# A nanobody against a Lactococcus winged helix-turn-helix protein

The target, a winged helix-turn-helix domain-containing protein from Lactococcus: MIQRLKYSMIWIRNEVLMMGKISQSDRILQFIKEKGSITRLQAANEVGAFELSARIVELEREGYTFIKEPIKVKNRYGDTVRVMQYSLFGE

The starting nanobody: QVQLQESGGGLVQAGGSLRLSCAASEHTSSIIRAGWFRQAPGKEREFVAAIKVDNGNTYYADSVKGRFTISRDNAKRTQYLQMSSLKPEDTAVYYCAAKLRLSSTSGFDTRNYWGQGTQVTVSS

The site is mostly strand: the target's Thr65 to Pro70, Arg82 and Leu88 to Gly90, flanked by helical Arg61 and loop residue Glu91. The nanobody meets it with its framework and all three CDRs. Numbering is sequential along each chain, not an antibody scheme, and every substitution is in the binder. All structures and outcomes here are computed, not measured.

## Around the target's Ile67 and Phe89

We begin with T58K+Y59L, which is predicted to be very damaging. In the binder's CDR2, Thr58 only grazes the target's Glu69, while Tyr59 lies against both Ile67 and Glu69. The candidate has no reliable binding pose, so we can only infer that leucine poorly replaces the broad ring.

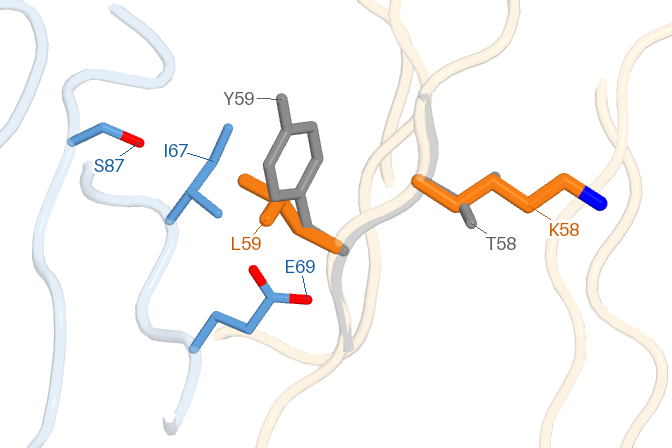
Y59L+T58K on the earlier pose near target Ile67, Glu69 and Ser87, with old side chains gray, new ones orange and target residues blue. The close-ups each come from a single predicted structure, whose polar contacts are dashed; the text follows the consensus of the predictions, so the two can differ.

Next, Y59R+K99L+N112F ranks far worse, again without a dependable pose. Besides Tyr59, it alters two CDR3 residues: Lys99, which touches the target's Gly90, and Asn112, which hydrogen-bonds to the target's Thr65 and sits against Phe89 and Gly90. Phenylalanine has no polar group to replace that amide.

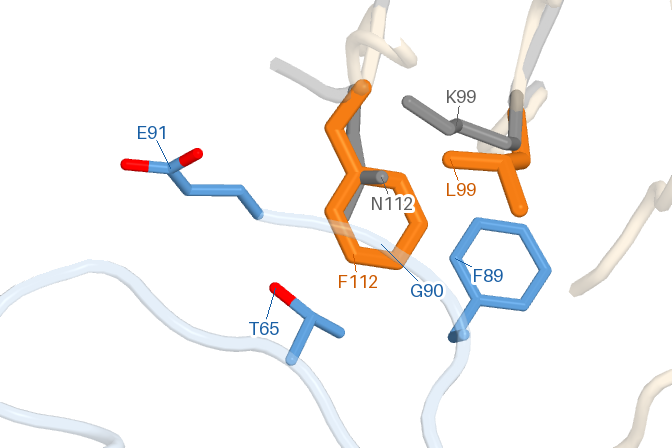
N112F+K99L on the earlier pose, with target Thr65, Phe89, Gly90 and Glu91.

With A50S+A97S, the modelled interaction gets much weaker and the pose becomes uncertain. Both binder alanines touch the target's Phe89, and Ala50 also meets Ile67. Serine adds little bulk, so the likelier problem is placing hydroxyls against a hydrophobic surface.

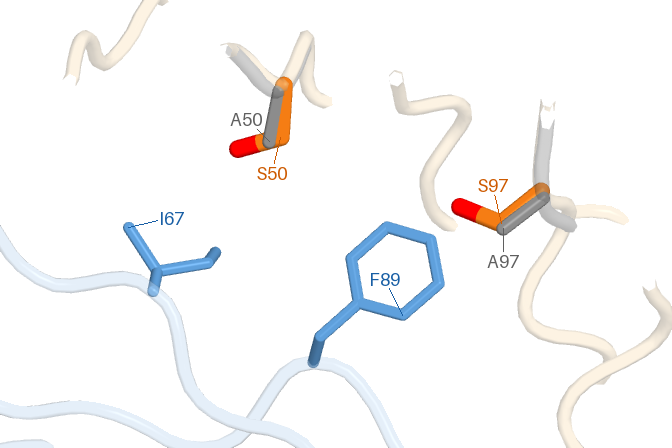
A50S+A97S on the earlier pose, with target Ile67 and Phe89.

## The target's Phe89 to Glu91

G35F+R111M is expected to reduce affinity sharply. The binder's Gly35, in CDR1, just brushes the target's Phe89, and Arg111, in CDR3, just brushes Glu91. No trustworthy pose emerges; perhaps a ring cannot fit where glycine stood.

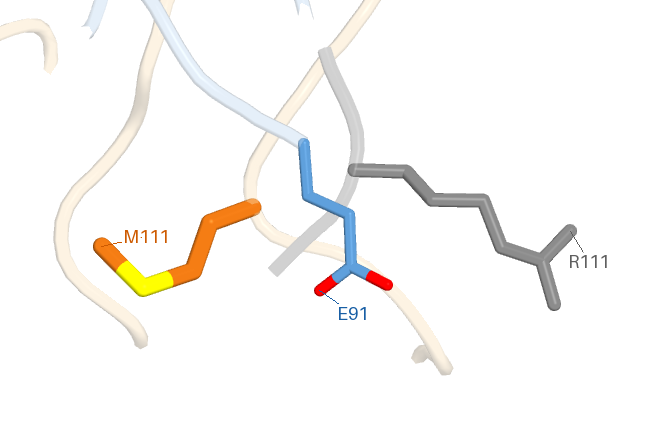
R111M on the earlier pose, with target Glu91.

The candidate R33V+A50I+N112Q ranks far worse and finds no settled pose. The binder's Arg33, in CDR1, hydrogen-bonds to the backbone of the target's Phe89, which valine's side chain cannot do. Isoleucine may crowd position 50, and glutamine carries the amide at 112 farther out.

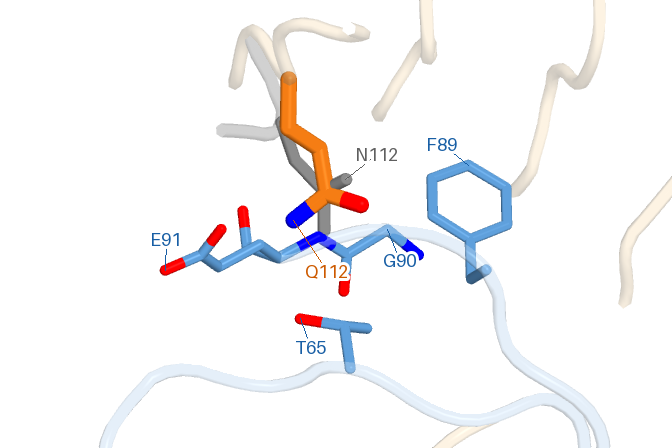
N112Q on the earlier pose, with target Thr65, Phe89, Gly90 and Glu91.

For A50Y+T110Y, the prediction is heavy damage and an unreliable pose. The binder's Thr110, in CDR3, hardly reaches the target's Glu91. Suspicion falls more on Ala50, where a methyl group already meets the target and tyrosine may lack room.

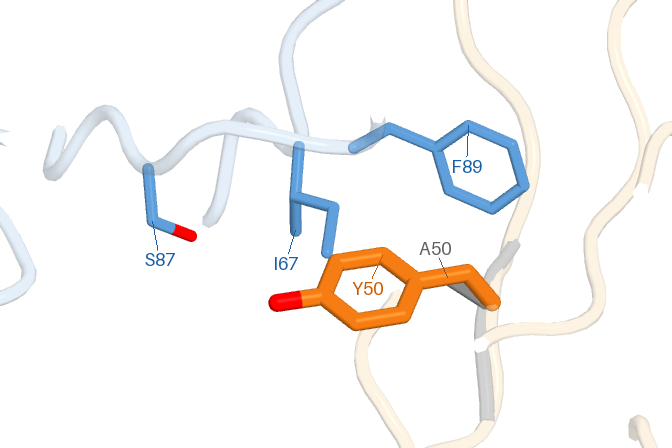
A50Y on the earlier pose, with target Ile67, Ser87 and Phe89.

R33W+N112T makes the modelled interaction much weaker, leaving its geometry uncertain. Both original side chains hydrogen-bond to the target beside Phe89. A rigid indole and a short, branched threonine may be unable to reproduce those bonds.

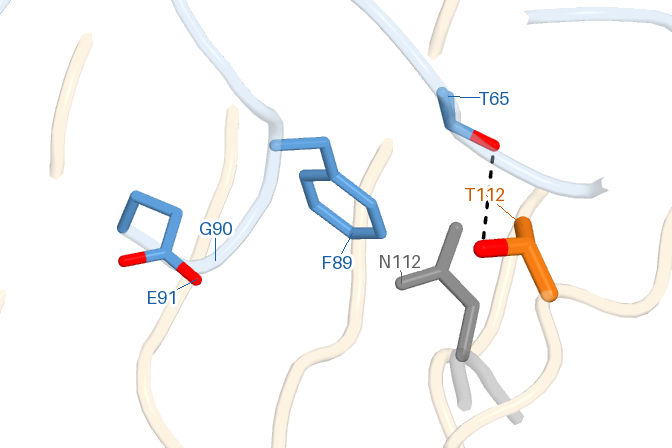
N112T with target Thr65, Phe89, Gly90 and Glu91.

## CDR2 and the target's Glu69

R33N+N57R is predicted to be advantageous and becomes the best design so far. The binder's Asn33 keeps arginine's contact with the target's Phe89, including the backbone hydrogen bond. In CDR2, Asn57 had no steady contact, whereas Arg57 forms a salt bridge with the target's Glu69, which loses its bridge to the binder's Lys65. The new pairing may be better placed, but either substitution could supply the gain.

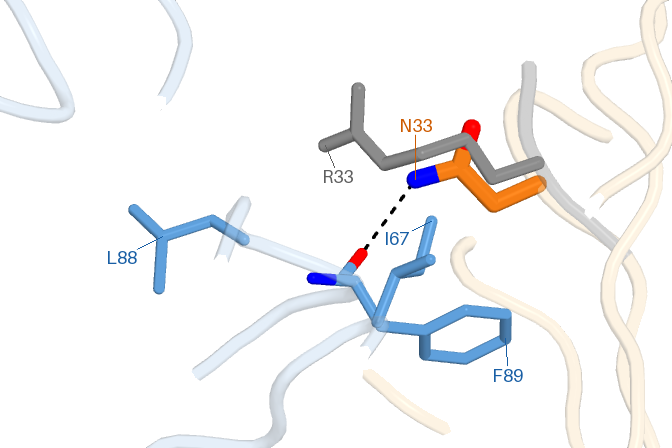
R33N with target Ile67, Leu88 and Phe89.

From there, R57N+N112L ranks far worse, with no credible pose. It removes the arginine that pairs with the target's Glu69 and puts a nonpolar branch where Asn112 meets the target's Phe89 and Gly90. This cannot tell us what Arg57 alone is worth.

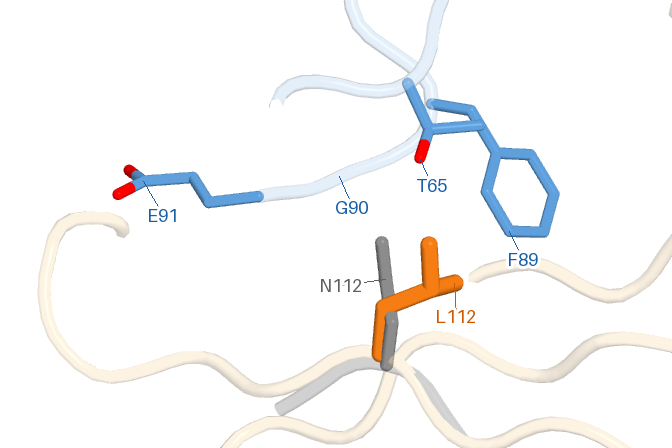
N112L on the earlier pose, with target Thr65, Phe89, Gly90 and Glu91.

A34V+T58N+Y59N is expected to reduce affinity greatly, and its pose is unresolved. The binder's Ala34, in CDR1, only skims the target's Phe89, as Thr58 does Glu69. The more obvious cost is trading Tyr59 for a small amide, probably uncovering the target's Ile67.

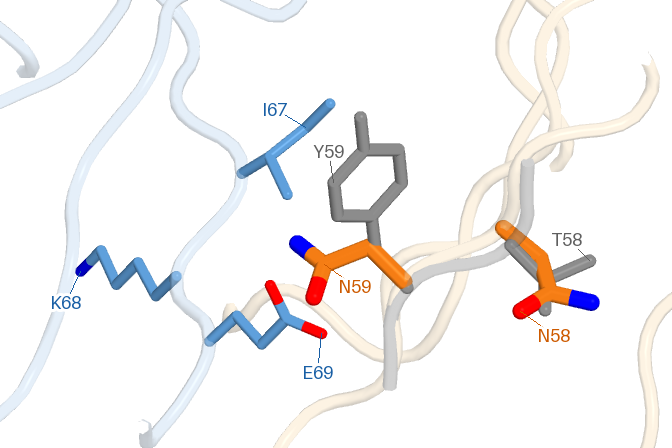
Y59N+T58N on the earlier pose, with target Ile67, Lys68 and Glu69.

With T58L+F108K+R111K, the modelled interaction gets stronger, and we carry all three forward. Leu58 grazes the target's Glu69 as threonine did, and CDR3 positions 108 and 111 have no steady contact before or after. Elsewhere, the binder's Lys52 now touches the target's Ile67 and hydrogen-bonds to Ser87. The substituted residues' own contacts do not explain the gain.

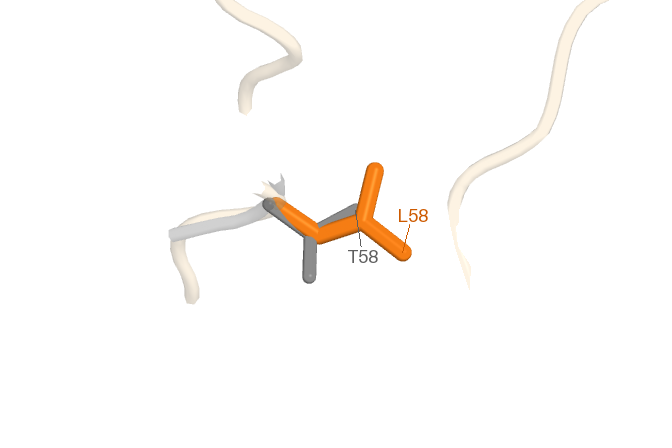
T58L, with no target residue close enough to be drawn.

## CDR1, CDR2 and the target's strands

N33S+N55D ranks far worse. Ser33 still touches the target's Phe89 but loses the backbone hydrogen bond, plausibly because it is too short. CDR2 position 55 has no steady contact either way. The binder's Asn112 regains a bond to the target's Thr65 but leaves Gly90, while the binder's Glu44 and Lys52 lose their links to the target's Arg61 and Ser87.

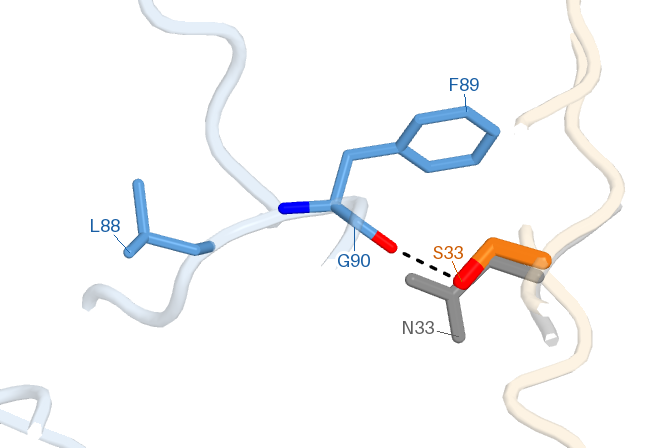
N33S with target Leu88, Phe89 and Gly90.

A50T+Y59K is predicted to be highly damaging. Lys59 keeps contact with the target's Ile67 and gains a salt bridge to Glu69, but Thr50 touches only Phe89, losing Ile67. The pose shifts: the binder's Asn33 loses its backbone bond, and its Asp62 approaches the like-charged target Glu69. A new salt bridge evidently does not guarantee a better interface.

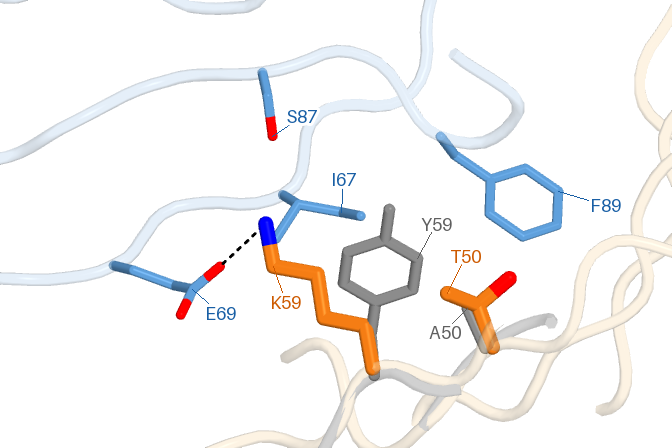
Y59K+A50T with the old binder laid onto the new pose, near target Ile67, Glu69, Ser87 and Phe89.

After G35S+L58I, the modelled interaction is much weaker and no pose is dependable. The binder's Gly35 and Leu58 only brush the target's Phe89 and Glu69, so lost contacts explain little. Position 35 may need glycine's small size or backbone freedom.

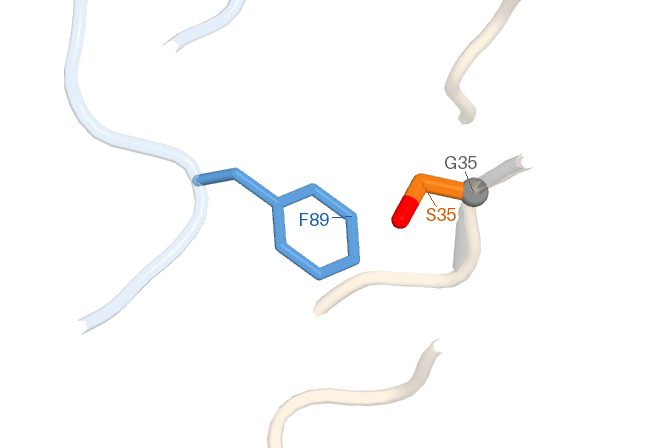
G35S on the earlier pose, with target Phe89.

A50Y+Y59S+A98L ranks far worse, without a convincing pose. It enlarges Ala50 and shrinks Tyr59, both touching the target's Ile67, and adds bulk at CDR3's Ala98, on the fringe of the target's Phe89. Moving the ring from 59 to 50 apparently does not compensate.

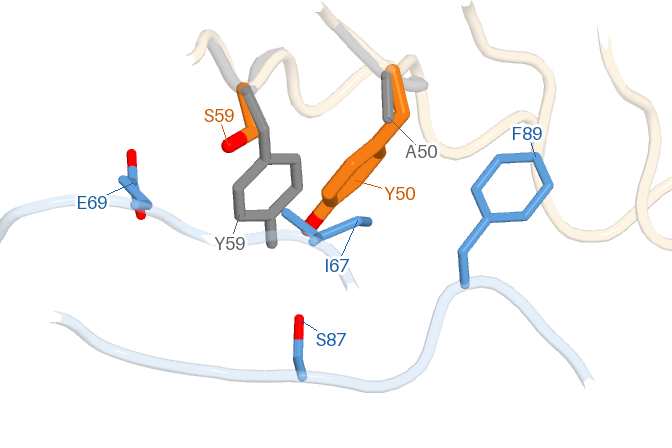
A50Y+Y59S on the earlier pose, with target Ile67, Glu69, Ser87 and Phe89.

## CDR3 and the target's chain end

K99N+L100I is expected to enhance affinity and becomes the best design so far. Where Lys99 touched only the target's Gly90, Asn99 also meets Phe89; position 100 has no steady contact either way. The binder's Asn112 regains its hydrogen bond to the target's Thr65 and rests against Glu91, although Lys52 loses its contacts with the target's Ile67 and Ser87. The pair may seat CDR3 more closely.

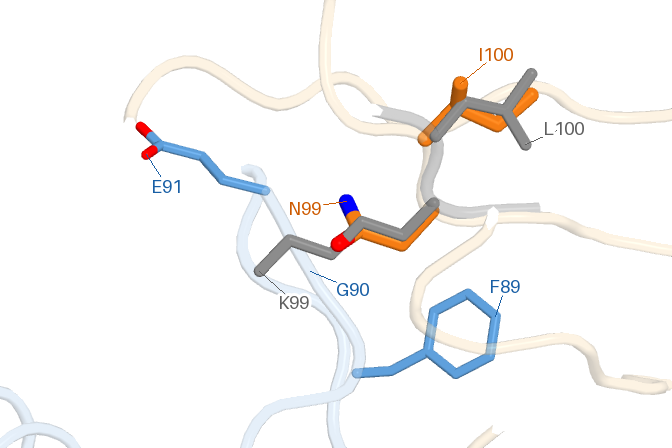
K99N+L100I with target Phe89, Gly90 and Glu91.

A34S+L58K+A97Q is predicted to do severe damage, leaving the pose in doubt. The binder's Ala34 and Leu58 are marginal contacts, but Ala97 lies directly against the target's Phe89, where glutamine may be too long and too polar.

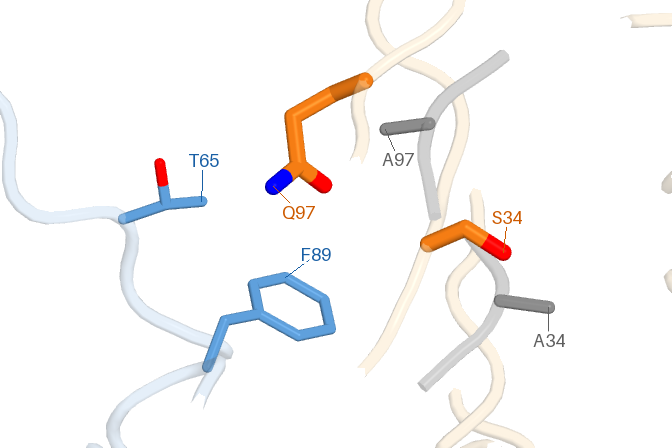
A97Q+A34S with target Thr65 and Phe89.

A34D+A50P+N112L ranks far worse, with no reliable pose. The binder's Asn112 now hydrogen-bonds to the target's Thr65 and the backbones of Gly90 and Glu91, and leucine can offer no side-chain hydrogen bonds. Charge at 34 and proline at 50 might also disturb the nanobody's fold.

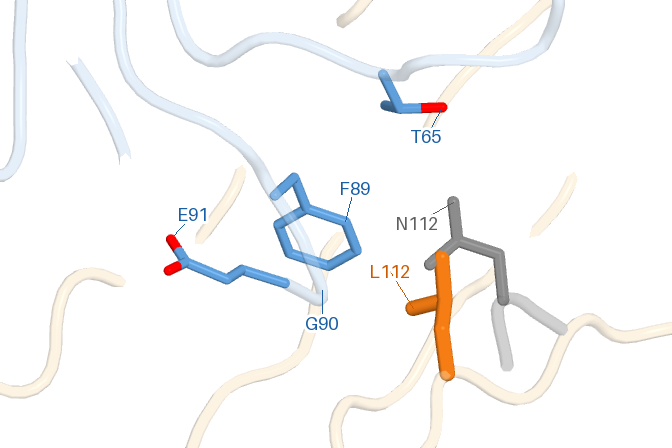
N112L with target Thr65, Phe89, Gly90 and Glu91.

## What this target wants

The overall best carries R33N+N57R+T58L+K99N+L100I+F108K+R111K. It ranks far better than the start, and its interface is predicted with confidence.

Its sequence: QVQLQESGGGLVQAGGSLRLSCAASEHTSSIINAGWFRQAPGKEREFVAAIKVDNGRLYYADSVKGRFTISRDNAKRTQYLQMSSLKPEDTAVYYCAANIRLSSTSGKDTKNYWGQGTQVTVSS

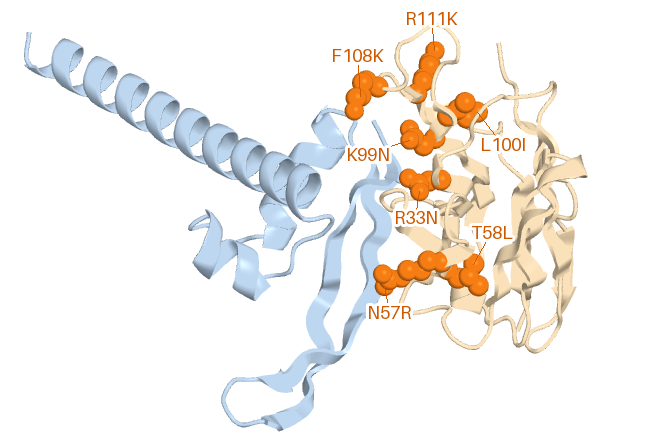
The final complex, target pale blue and binder pale orange, with side chains that differ from the start as orange spheres.

Every candidate combines substitutions, so preferences at single positions remain inferences. The predictions favor a close, largely hydrophobic fit over the target's Thr65, Ile67 and Phe89. The binder supplies it with small alanines at 50 and 97, aromatic Tyr59, and framework Phe37, Phe47 and Trp114, which were never varied.

Around that core, they favor compact amides on the binder: Asn33 bonding to the target's Phe89 backbone, Asn99 against Phe89 and Gly90, and Asn112 bridging Thr65 and the chain end. Opposite charges complete the edge, with the binder's Arg57 meeting the target's Glu69 and its Asp62 meeting Arg82.

The predictions argue against adding bulk or polarity at binder positions 34, 35, 50 and 97, replacing Tyr59 or Asn112, and giving up the backbone hydrogen bond from position 33.